A phenylalanine on a surface loop, flanked by a tyrosine, marked one edge of this site on the bacterial serine/threonine-protein kinase Pkn1. The binder was a 71-residue miniprotein. All structures and binding effects described here were computed, not measured.

Target sequence: MIRNTRSVLTDLIDVRGAEFTAGTNNFYPEEGPPRATHVDDFQLEQHPVTKAQFAAFVEETGYVTTAEQQPDPAEYPGVDPALLVAGSLVFTPTVGPVDLRDWSQWWRFQPGANWRDTRDEDHPVVHVSFKDAQAYAEWAGRRLPTEDELEYAMRAGRTATVYAWGDEYAPNQQLQANTYQGHFPYDNKGAKGATGIWHGTSPVGDFGTNPWGFADLIGNTWEWTTTLYGTGPQREQFQAAATCCAPEAEWQAARRQATSVGERYPRRVVKGGSHLCAPEYCHRYRPQARQGQTEDSSTSHIGFRCAV

Starting binder: MLIEEIQLKDFEKEYLKVVKELIKKYGLKVLFIDKNATPNVGPVAQARKDGYFYHILVYDNKLELYRSLIK

In silico complex, binder last:
Amino acid sequence: MIRNTRSVLTDLIDVRGAEFTAGTNNFYPEEGPPRATHVDDFQLEQHPVTKAQFAAFVEETGYVTTAEQQPDPAEYPGVDPALLVAGSLVFTPTVGPVDLRDWSQWWRFQPGANWRDTRDEDHPVVHVSFKDAQAYAEWAGRRLPTEDELEYAMRAGRTATVYAWGDEYAPNQQLQANTYQGHFPYDNKGAKGATGIWHGTSPVGDFGTNPWGFADLIGNTWEWTTTLYGTGPQREQFQAAATCCAPEAEWQAARRQATSVGERYPRRVVKGGSHLCAPEYCHRYRPQARQGQTEDSSTSHIGFRCAV
Amino acid sequence: MLIEEIQLKDFEKEYLKVVKELIKKYGLKVLFIDKNATPNVGPVAQARKDGYFYHILVYDNKLELYRSLIK
């Protein structure tokens, strides 16, 4: 009998729910307005799903990720089918300073890139789409968290602080999260953690845990949530449409509204920022930070964790 | 985008004064000033004005002011 230690799921931490104020008007407009919201009791995985854990899921089920599949030619009429190849977006540093308004300078679609390119076994798995993360969670008998559940866990009972851990970026001269150090995107000095200096993702937990015991909620990788990406009044509408009692038609309408013109899939909220969040131009290493990402996309800086 | 650089002689004694002078010079609305900041590790202050964030960092003893669009 072969023991498969890669099938060991991440420990769950019990979280007692509460009402809290999500969001802010002080930073990016998509983070506001602040809203009173409620999170029920739930459980959340202590750290992101690792390469080793995802590999165990793939080995047991034969699952094929979005990045490993050729895009469907019927969905791309007029495109030469030879150009529709499996792959994923990869951060590629530039030689020197570039116009930071042009993200295409450091993001390249790399044919053949997928989750196996995750740096090492104990790093958060990357190159996983929302669909891939959901399939893993279902296999594990778990689910993905909501945006509010992650934001709540990131605060760990704190209110009115700039960062998840307080008002100092590096208390006692120690980084609390894997964020980009140096001049983005061409001079990555690396983020010093407990076991190394990291120029990309880091081993889960290398920057410590918050007061509730969670690792890597801020930095390292952005993390998928189930929440449809909306702004302003859409946020409450989408949250209501996601409840188990809401009519299916309302959910499908919300999905259509969360799908931008020219896109084929709705956007979901990703939370927490990543190792590419550079303080010299970015404030997205805070609990309120959020981005919209299409369900079928994958990158070298987005992973996930499960909830119950 | 880098806006201005200021060479410090003694970070511990000077940076808060220089941060406050930059805030006044550019008319910035303060988001945060780190009163216990560490050189070479993250921002020592952040502010906003007219659709831009402003980020103040220190590399080696050079205080640098950057700005980025709020988007």

At the start, binder Leu31 and Phe53 rested against that phenylalanine, the target's Phe27. Binder strand residues Pro43, Gln46, His55 and Leu57 covered the target loop from Pro279 to His283, while binder Tyr59 and Tyr66 reached the target's His183 and Glu280. Every mutation was made in the binder, on the best design so far, called the current lead.

Step 1 put histidine in place of Asn40, proline in place of Gly42 and serine in place of Tyr59. The prediction read as a large loss in affinity. No reliable pose emerged. Serine is probably too short to keep tyrosine's hydrogen bond to target Glu280, and proline can disrupt a strand, but the mutations' effects could not be separated.

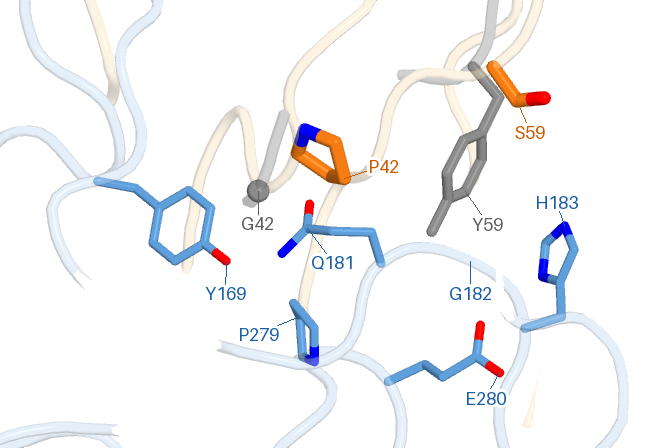
Proline in place of Gly42 and serine in place of Tyr59, with old side chains gray, new ones orange and target residues, including His183, Pro279 and Glu280, blue. In every panel, a dashed line is a polar contact in that particular model; the description keeps to bonds found in a majority of the models.

In step 2, with glutamate in place of Leu31, predicted binding dropped. The leucine had leaned from its strand onto target Phe27, whereas glutamate found no lasting partner. A charged group was probably a poor match for that aromatic ring.

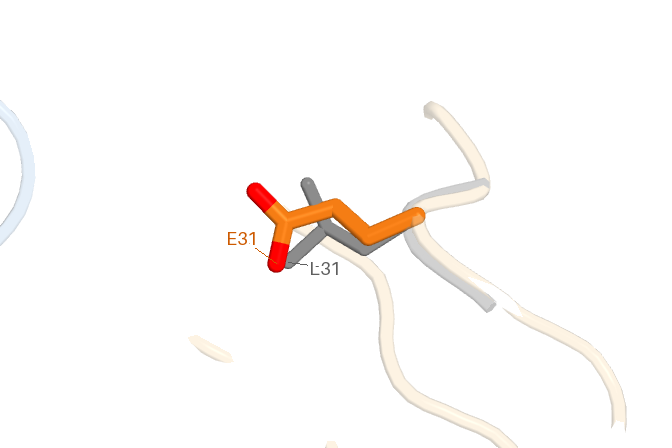
Glutamate in place of Leu31, with the old binder laid onto the new pose.

Step 3 put leucine in place of Asp34 and tyrosine in place of Asn36. Relative to the current lead, this greatly weakened the modelled association. Both original loop residues had touched target Glu168, the asparagine through a hydrogen bond. Removing aspartate's like charge might have seemed helpful, but the variant had no dependable pose to explain the loss.

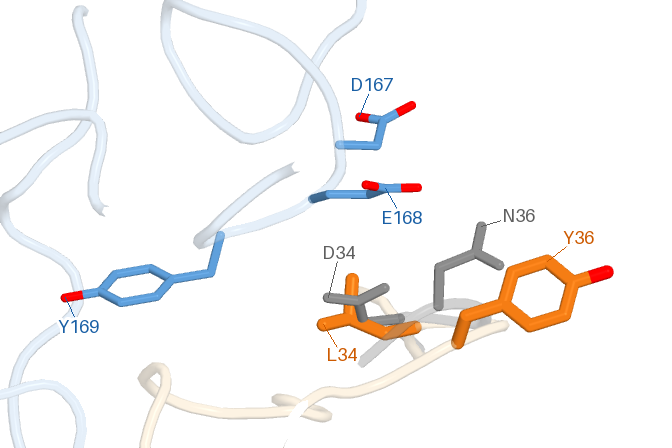
Leucine in place of Asp34 and tyrosine in place of Asn36, laid onto the earlier pose beside target Asp167, Glu168 and Tyr169.

In step 4, histidine in place of Tyr66 appeared in the model to leave the binder better at binding. This strand position gave up its hydrogen bond to target His183 but stayed against target Glu280, which binder Tyr59 now also pressed against. The smaller ring may have let its neighbours settle. This variant became the current lead.

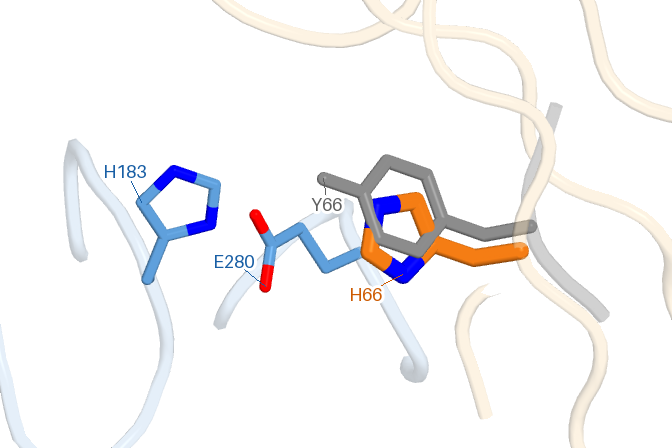
Histidine in place of Tyr66, near target His183 and Glu280.

Step 5 combined tyrosine in place of Leu31, histidine in place of Thr38 and asparagine in place of His66, and predicted affinity went sharply down. The original residues had touched the target's Phe27, Gln173 and Glu280, respectively. The variant could not be placed with confidence, and no single mutation could be blamed.

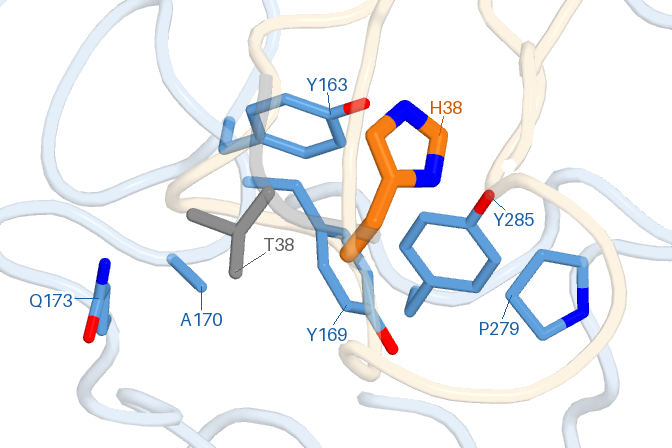
Histidine in place of Thr38, laid onto the earlier pose near target Tyr169, Ala170 and Gln173.

When it came to step 6, tyrosine in place of Pro43, predicted binding got far worse. The proline had nestled against the target's Tyr169 and Pro279, and its replacement left the pose uncertain. A large ring probably could not fit where the compact one had sat.

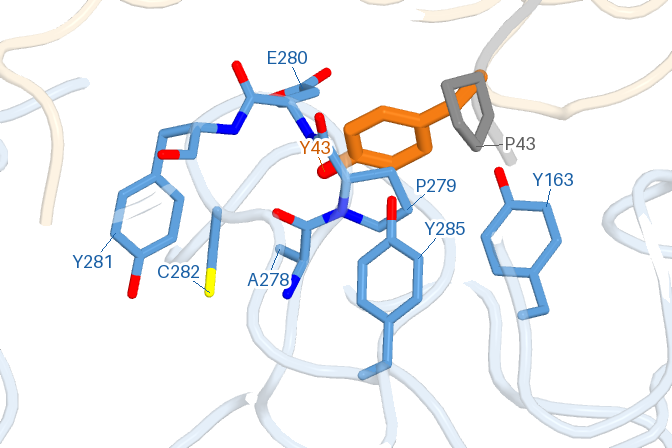
Tyrosine in place of Pro43, laid onto the earlier pose near target Tyr163, Pro279 and Tyr285.

Step 7 put methionine in place of Gln46, lysine in place of Arg48 and phenylalanine in place of His55. The prediction pointed to a gain in affinity. All three strand positions lost hydrogen bonds to the target's backbone. In exchange, the methionine lay against target Phe27 and His283, and the phenylalanine against target Pro279, Glu280 and His283, while the lysine only grazed the surface. Nonpolar packing plausibly suited this ring-rich patch, though no mutation was tested alone. All three joined the current lead.

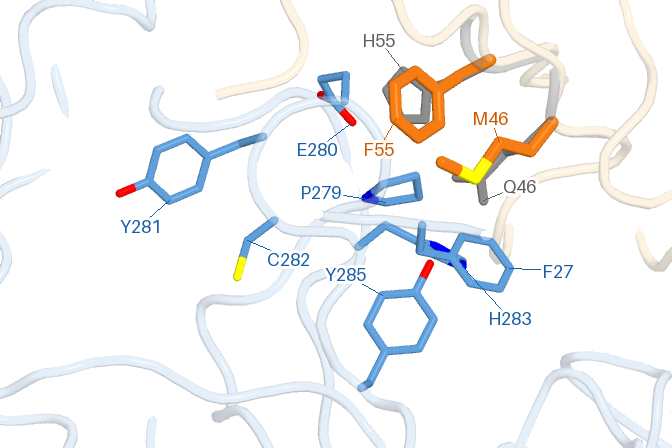
Phenylalanine in place of His55 and methionine in place of Gln46, near target Phe27, Pro279, Glu280 and His283.

Given isoleucine in place of Met46 in step 8, computed binding fell steeply. Isoleucine kept the contact with target His283 but missed target Phe27, and binder Phe32 lost touch with both. Methionine's longer, flexible chain seemed able to span rings that a shorter, branched one could not.

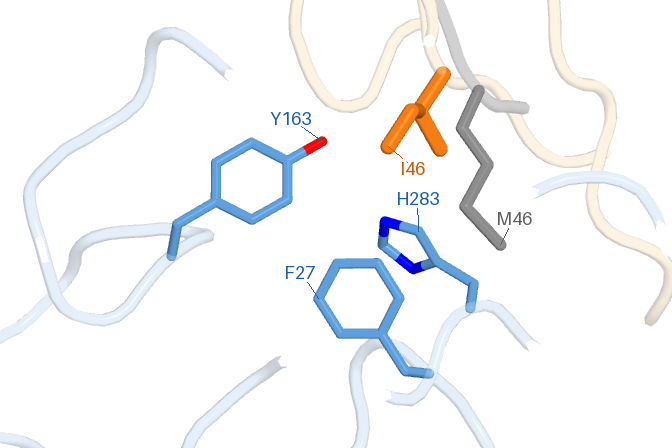
Isoleucine in place of Met46, near target Phe27, Tyr163 and His283.

Compared with the current lead, isoleucine in place of Tyr59 in step 9 greatly weakened the predicted association. The tyrosine had covered target Gly182 and His183 and hydrogen-bonded to the glycine's backbone. Isoleucine merely brushed the histidine, presumably lacking both the reach and the polar tip.

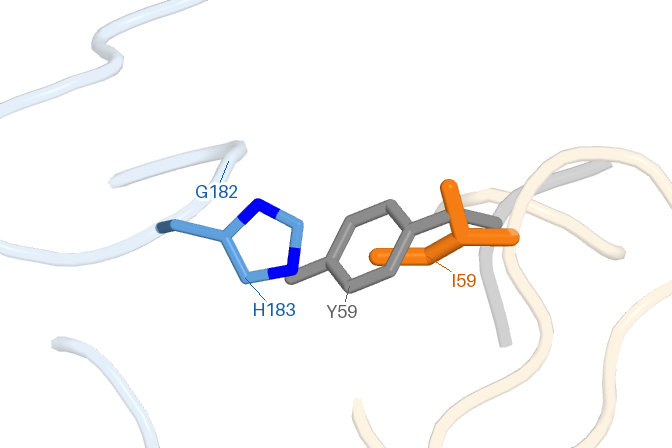
Isoleucine in place of Tyr59, near target Gly182 and His183.

In step 10, tryptophan in place of Lys71 appeared to leave the modelled binder far worse at binding. At the end of the chain, both side chains only skimmed the target's Pro29, Glu30 and Arg284, with tryptophan also grazing its Tyr28. The contacts did not explain so large a loss.

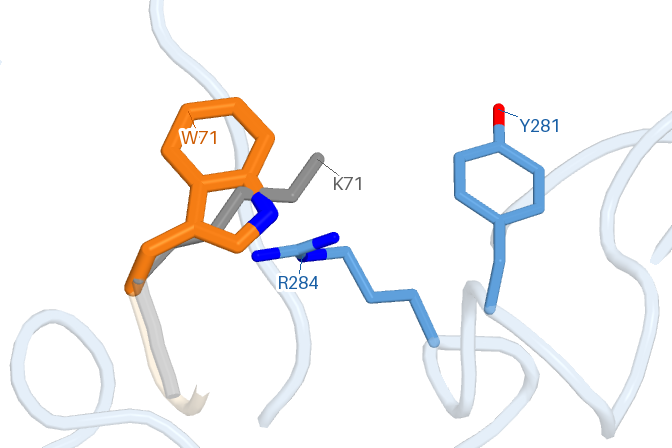
Tryptophan in place of Lys71, near target Tyr281 and Arg284.

Step 11 brought lysine in place of Leu57, isoleucine in place of Tyr59 and lysine in place of Ile70. Predicted affinity came out about flat, and the current lead stayed. Binder Lys57 traded leucine's packing for a salt bridge to target Glu280 and a hydrogen bond to the backbone of target Gly182, while binder Lys70 made little contact. Since the isoleucine alone had been so costly, the lysines apparently compensated, perhaps because Lys57 took over tyrosine's backbone bond.

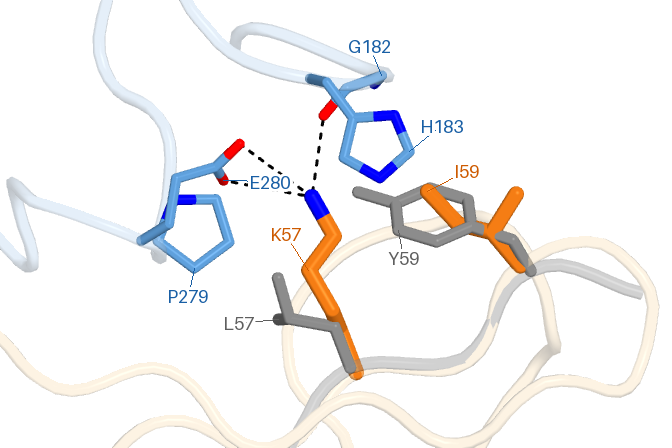
Lysine in place of Leu57 and isoleucine in place of Tyr59, near target Gly182, His183, Pro279 and Glu280.

As for step 12, isoleucine in place of Leu31, modelled binding got much worse. Isoleucine still met target Phe27, but binder Phe32 left target His283, and binder Asp34 and Tyr59 lost their hydrogen bonds to the target's backbone. Moving a branch point may have been enough to shift how the binder sat.

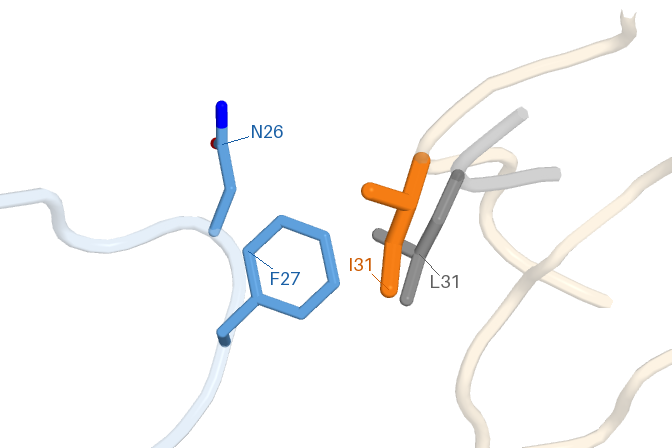
Isoleucine in place of Leu31, near target Asn26 and Phe27.

Step 13 paired isoleucine in place of Tyr59 with phenylalanine in place of Glu64. The computation suggested a large loss in affinity. Both new strand residues touched target His183, but the hydrogen bonds to that residue and to target Gly182 were gone. Nonpolar contact seemed a poor substitute here, even with a new salt bridge between binder Asp60 and target Lys189.

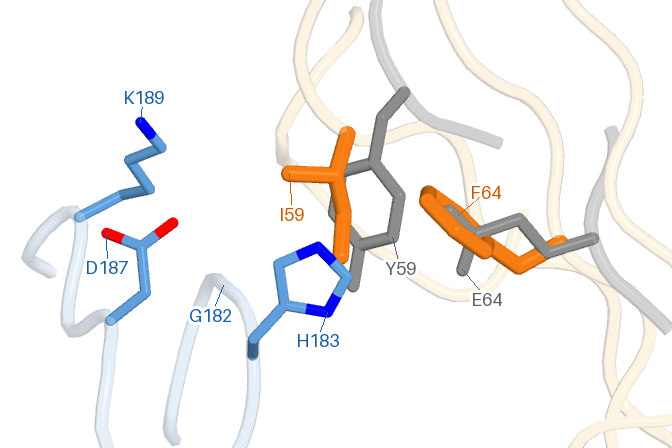
Isoleucine in place of Tyr59 and phenylalanine in place of Glu64, near target Gly182, His183 and Lys189.

In step 14, with aspartate in place of Asn40 and glutamine in place of Lys71, predicted binding rose. Of these loop residues, the aspartate had no consistent target partner, while the glutamine hydrogen-bonded through its backbone to target Arg284. Binder Val41 also shifted from target Tyr169 and Leu175 to target Gln181. Removing a positive charge near the arginine may have helped, but neither mutation was isolated. Both were carried into the current lead.

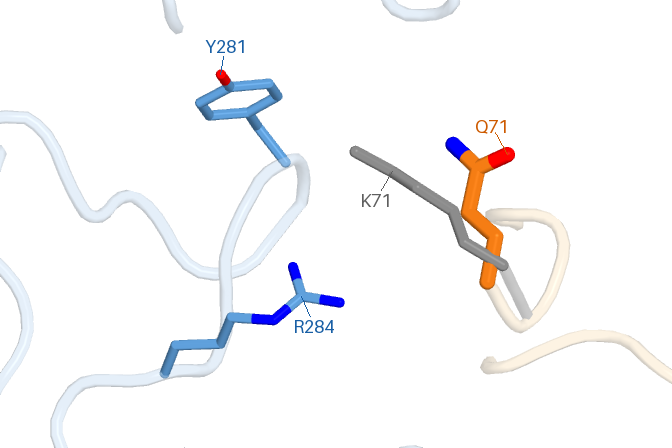
Glutamine in place of Lys71, near target Tyr281 and Arg284.

Step 15 put arginine in place of His66 and phenylalanine in place of Gln71, which weakened the predicted association relative to the current lead. The histidine's contact with target Glu280 and the glutamine's backbone bond to target Arg284 both disappeared, leaving only glancing contacts. Either loss could have mattered.

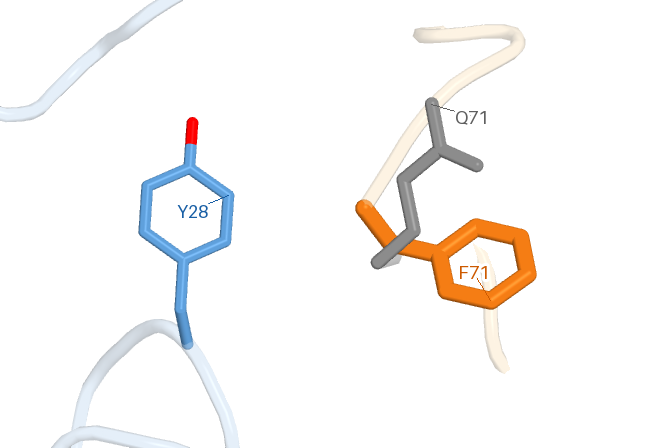
Phenylalanine in place of Gln71, near target Tyr28.

In step 16, glutamate in place of Pro43 and isoleucine in place of Tyr59 appeared in the model to leave a far weaker binder. No trustworthy pose remained. A charge probably sat badly against target Tyr169 and Pro279, although the isoleucine had already caused a large predicted loss by itself.

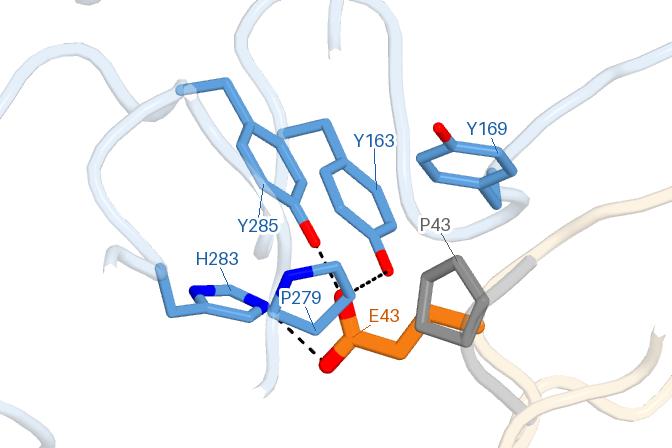
Glutamate in place of Pro43, near target Tyr169, Pro279 and His283.

Step 17 put serine in place of Val41 and arginine in place of Asp60, and computed affinity went far down. The valine had rested on target Gln181, and the aspartate had formed a salt bridge with target Lys189. Reversing that charge could have brought repulsion, but with two mutations and an unresolved pose, the cause stayed uncertain.

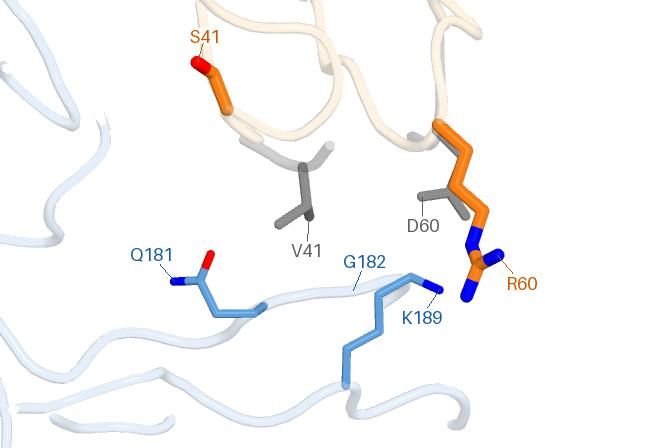
Serine in place of Val41 and arginine in place of Asp60, laid onto the earlier pose near target Gln181, Gly182 and Lys189.

The best design overall came from step 14. It carried Asp40, Met46, Lys48, Phe55, His66 and Gln71, had a confidently modelled interface and was predicted to bind far better than the start.

Final binder: MLIEEIQLKDFEKEYLKVVKELIKKYGLKVLFIDKNATPDVGPVAMAKKDGYFYFILVYDNKLELHRSLIQ

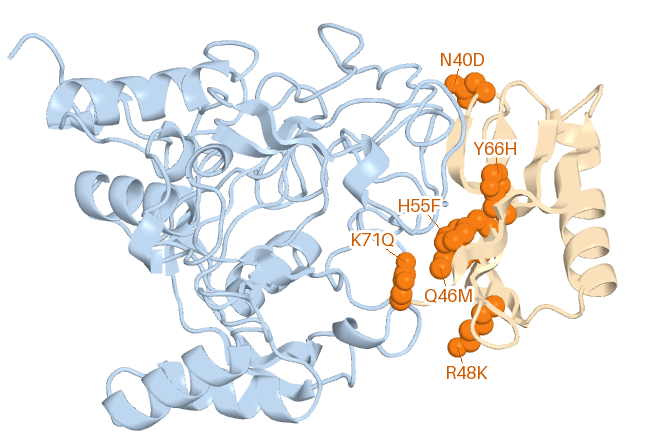
The final complex, with the target pale blue, the binder pale orange and side chains that differ from the start as orange spheres.

The predictions favored a closely fitted nonpolar core, with binder Leu31, Phe32, Met46 and Phe53 around target Phe27, and binder Pro43, Phe55 and Leu57 over target Pro279. Shape seemed to matter as well as hydrophobicity, since isoleucine could replace neither leucine at 31 nor methionine at 46. Beside that core they favored polar groups on the binder: tyrosine at 59 and glutamate at 64 by target His183, histidine at 66 by target Glu280, aspartate at 60 facing target Lys189, and glutamine at 71 near target Arg284. The preferences at 55, 60 and 64 rested only on combined mutations, positions 32 and 53 were never varied, and lysine was tolerated at 57 in one combination. On the binder, the predictions argued against glutamate at 31, a bulky ring at 43 or 71, and shortening Tyr59 without another way to hold that edge of the site.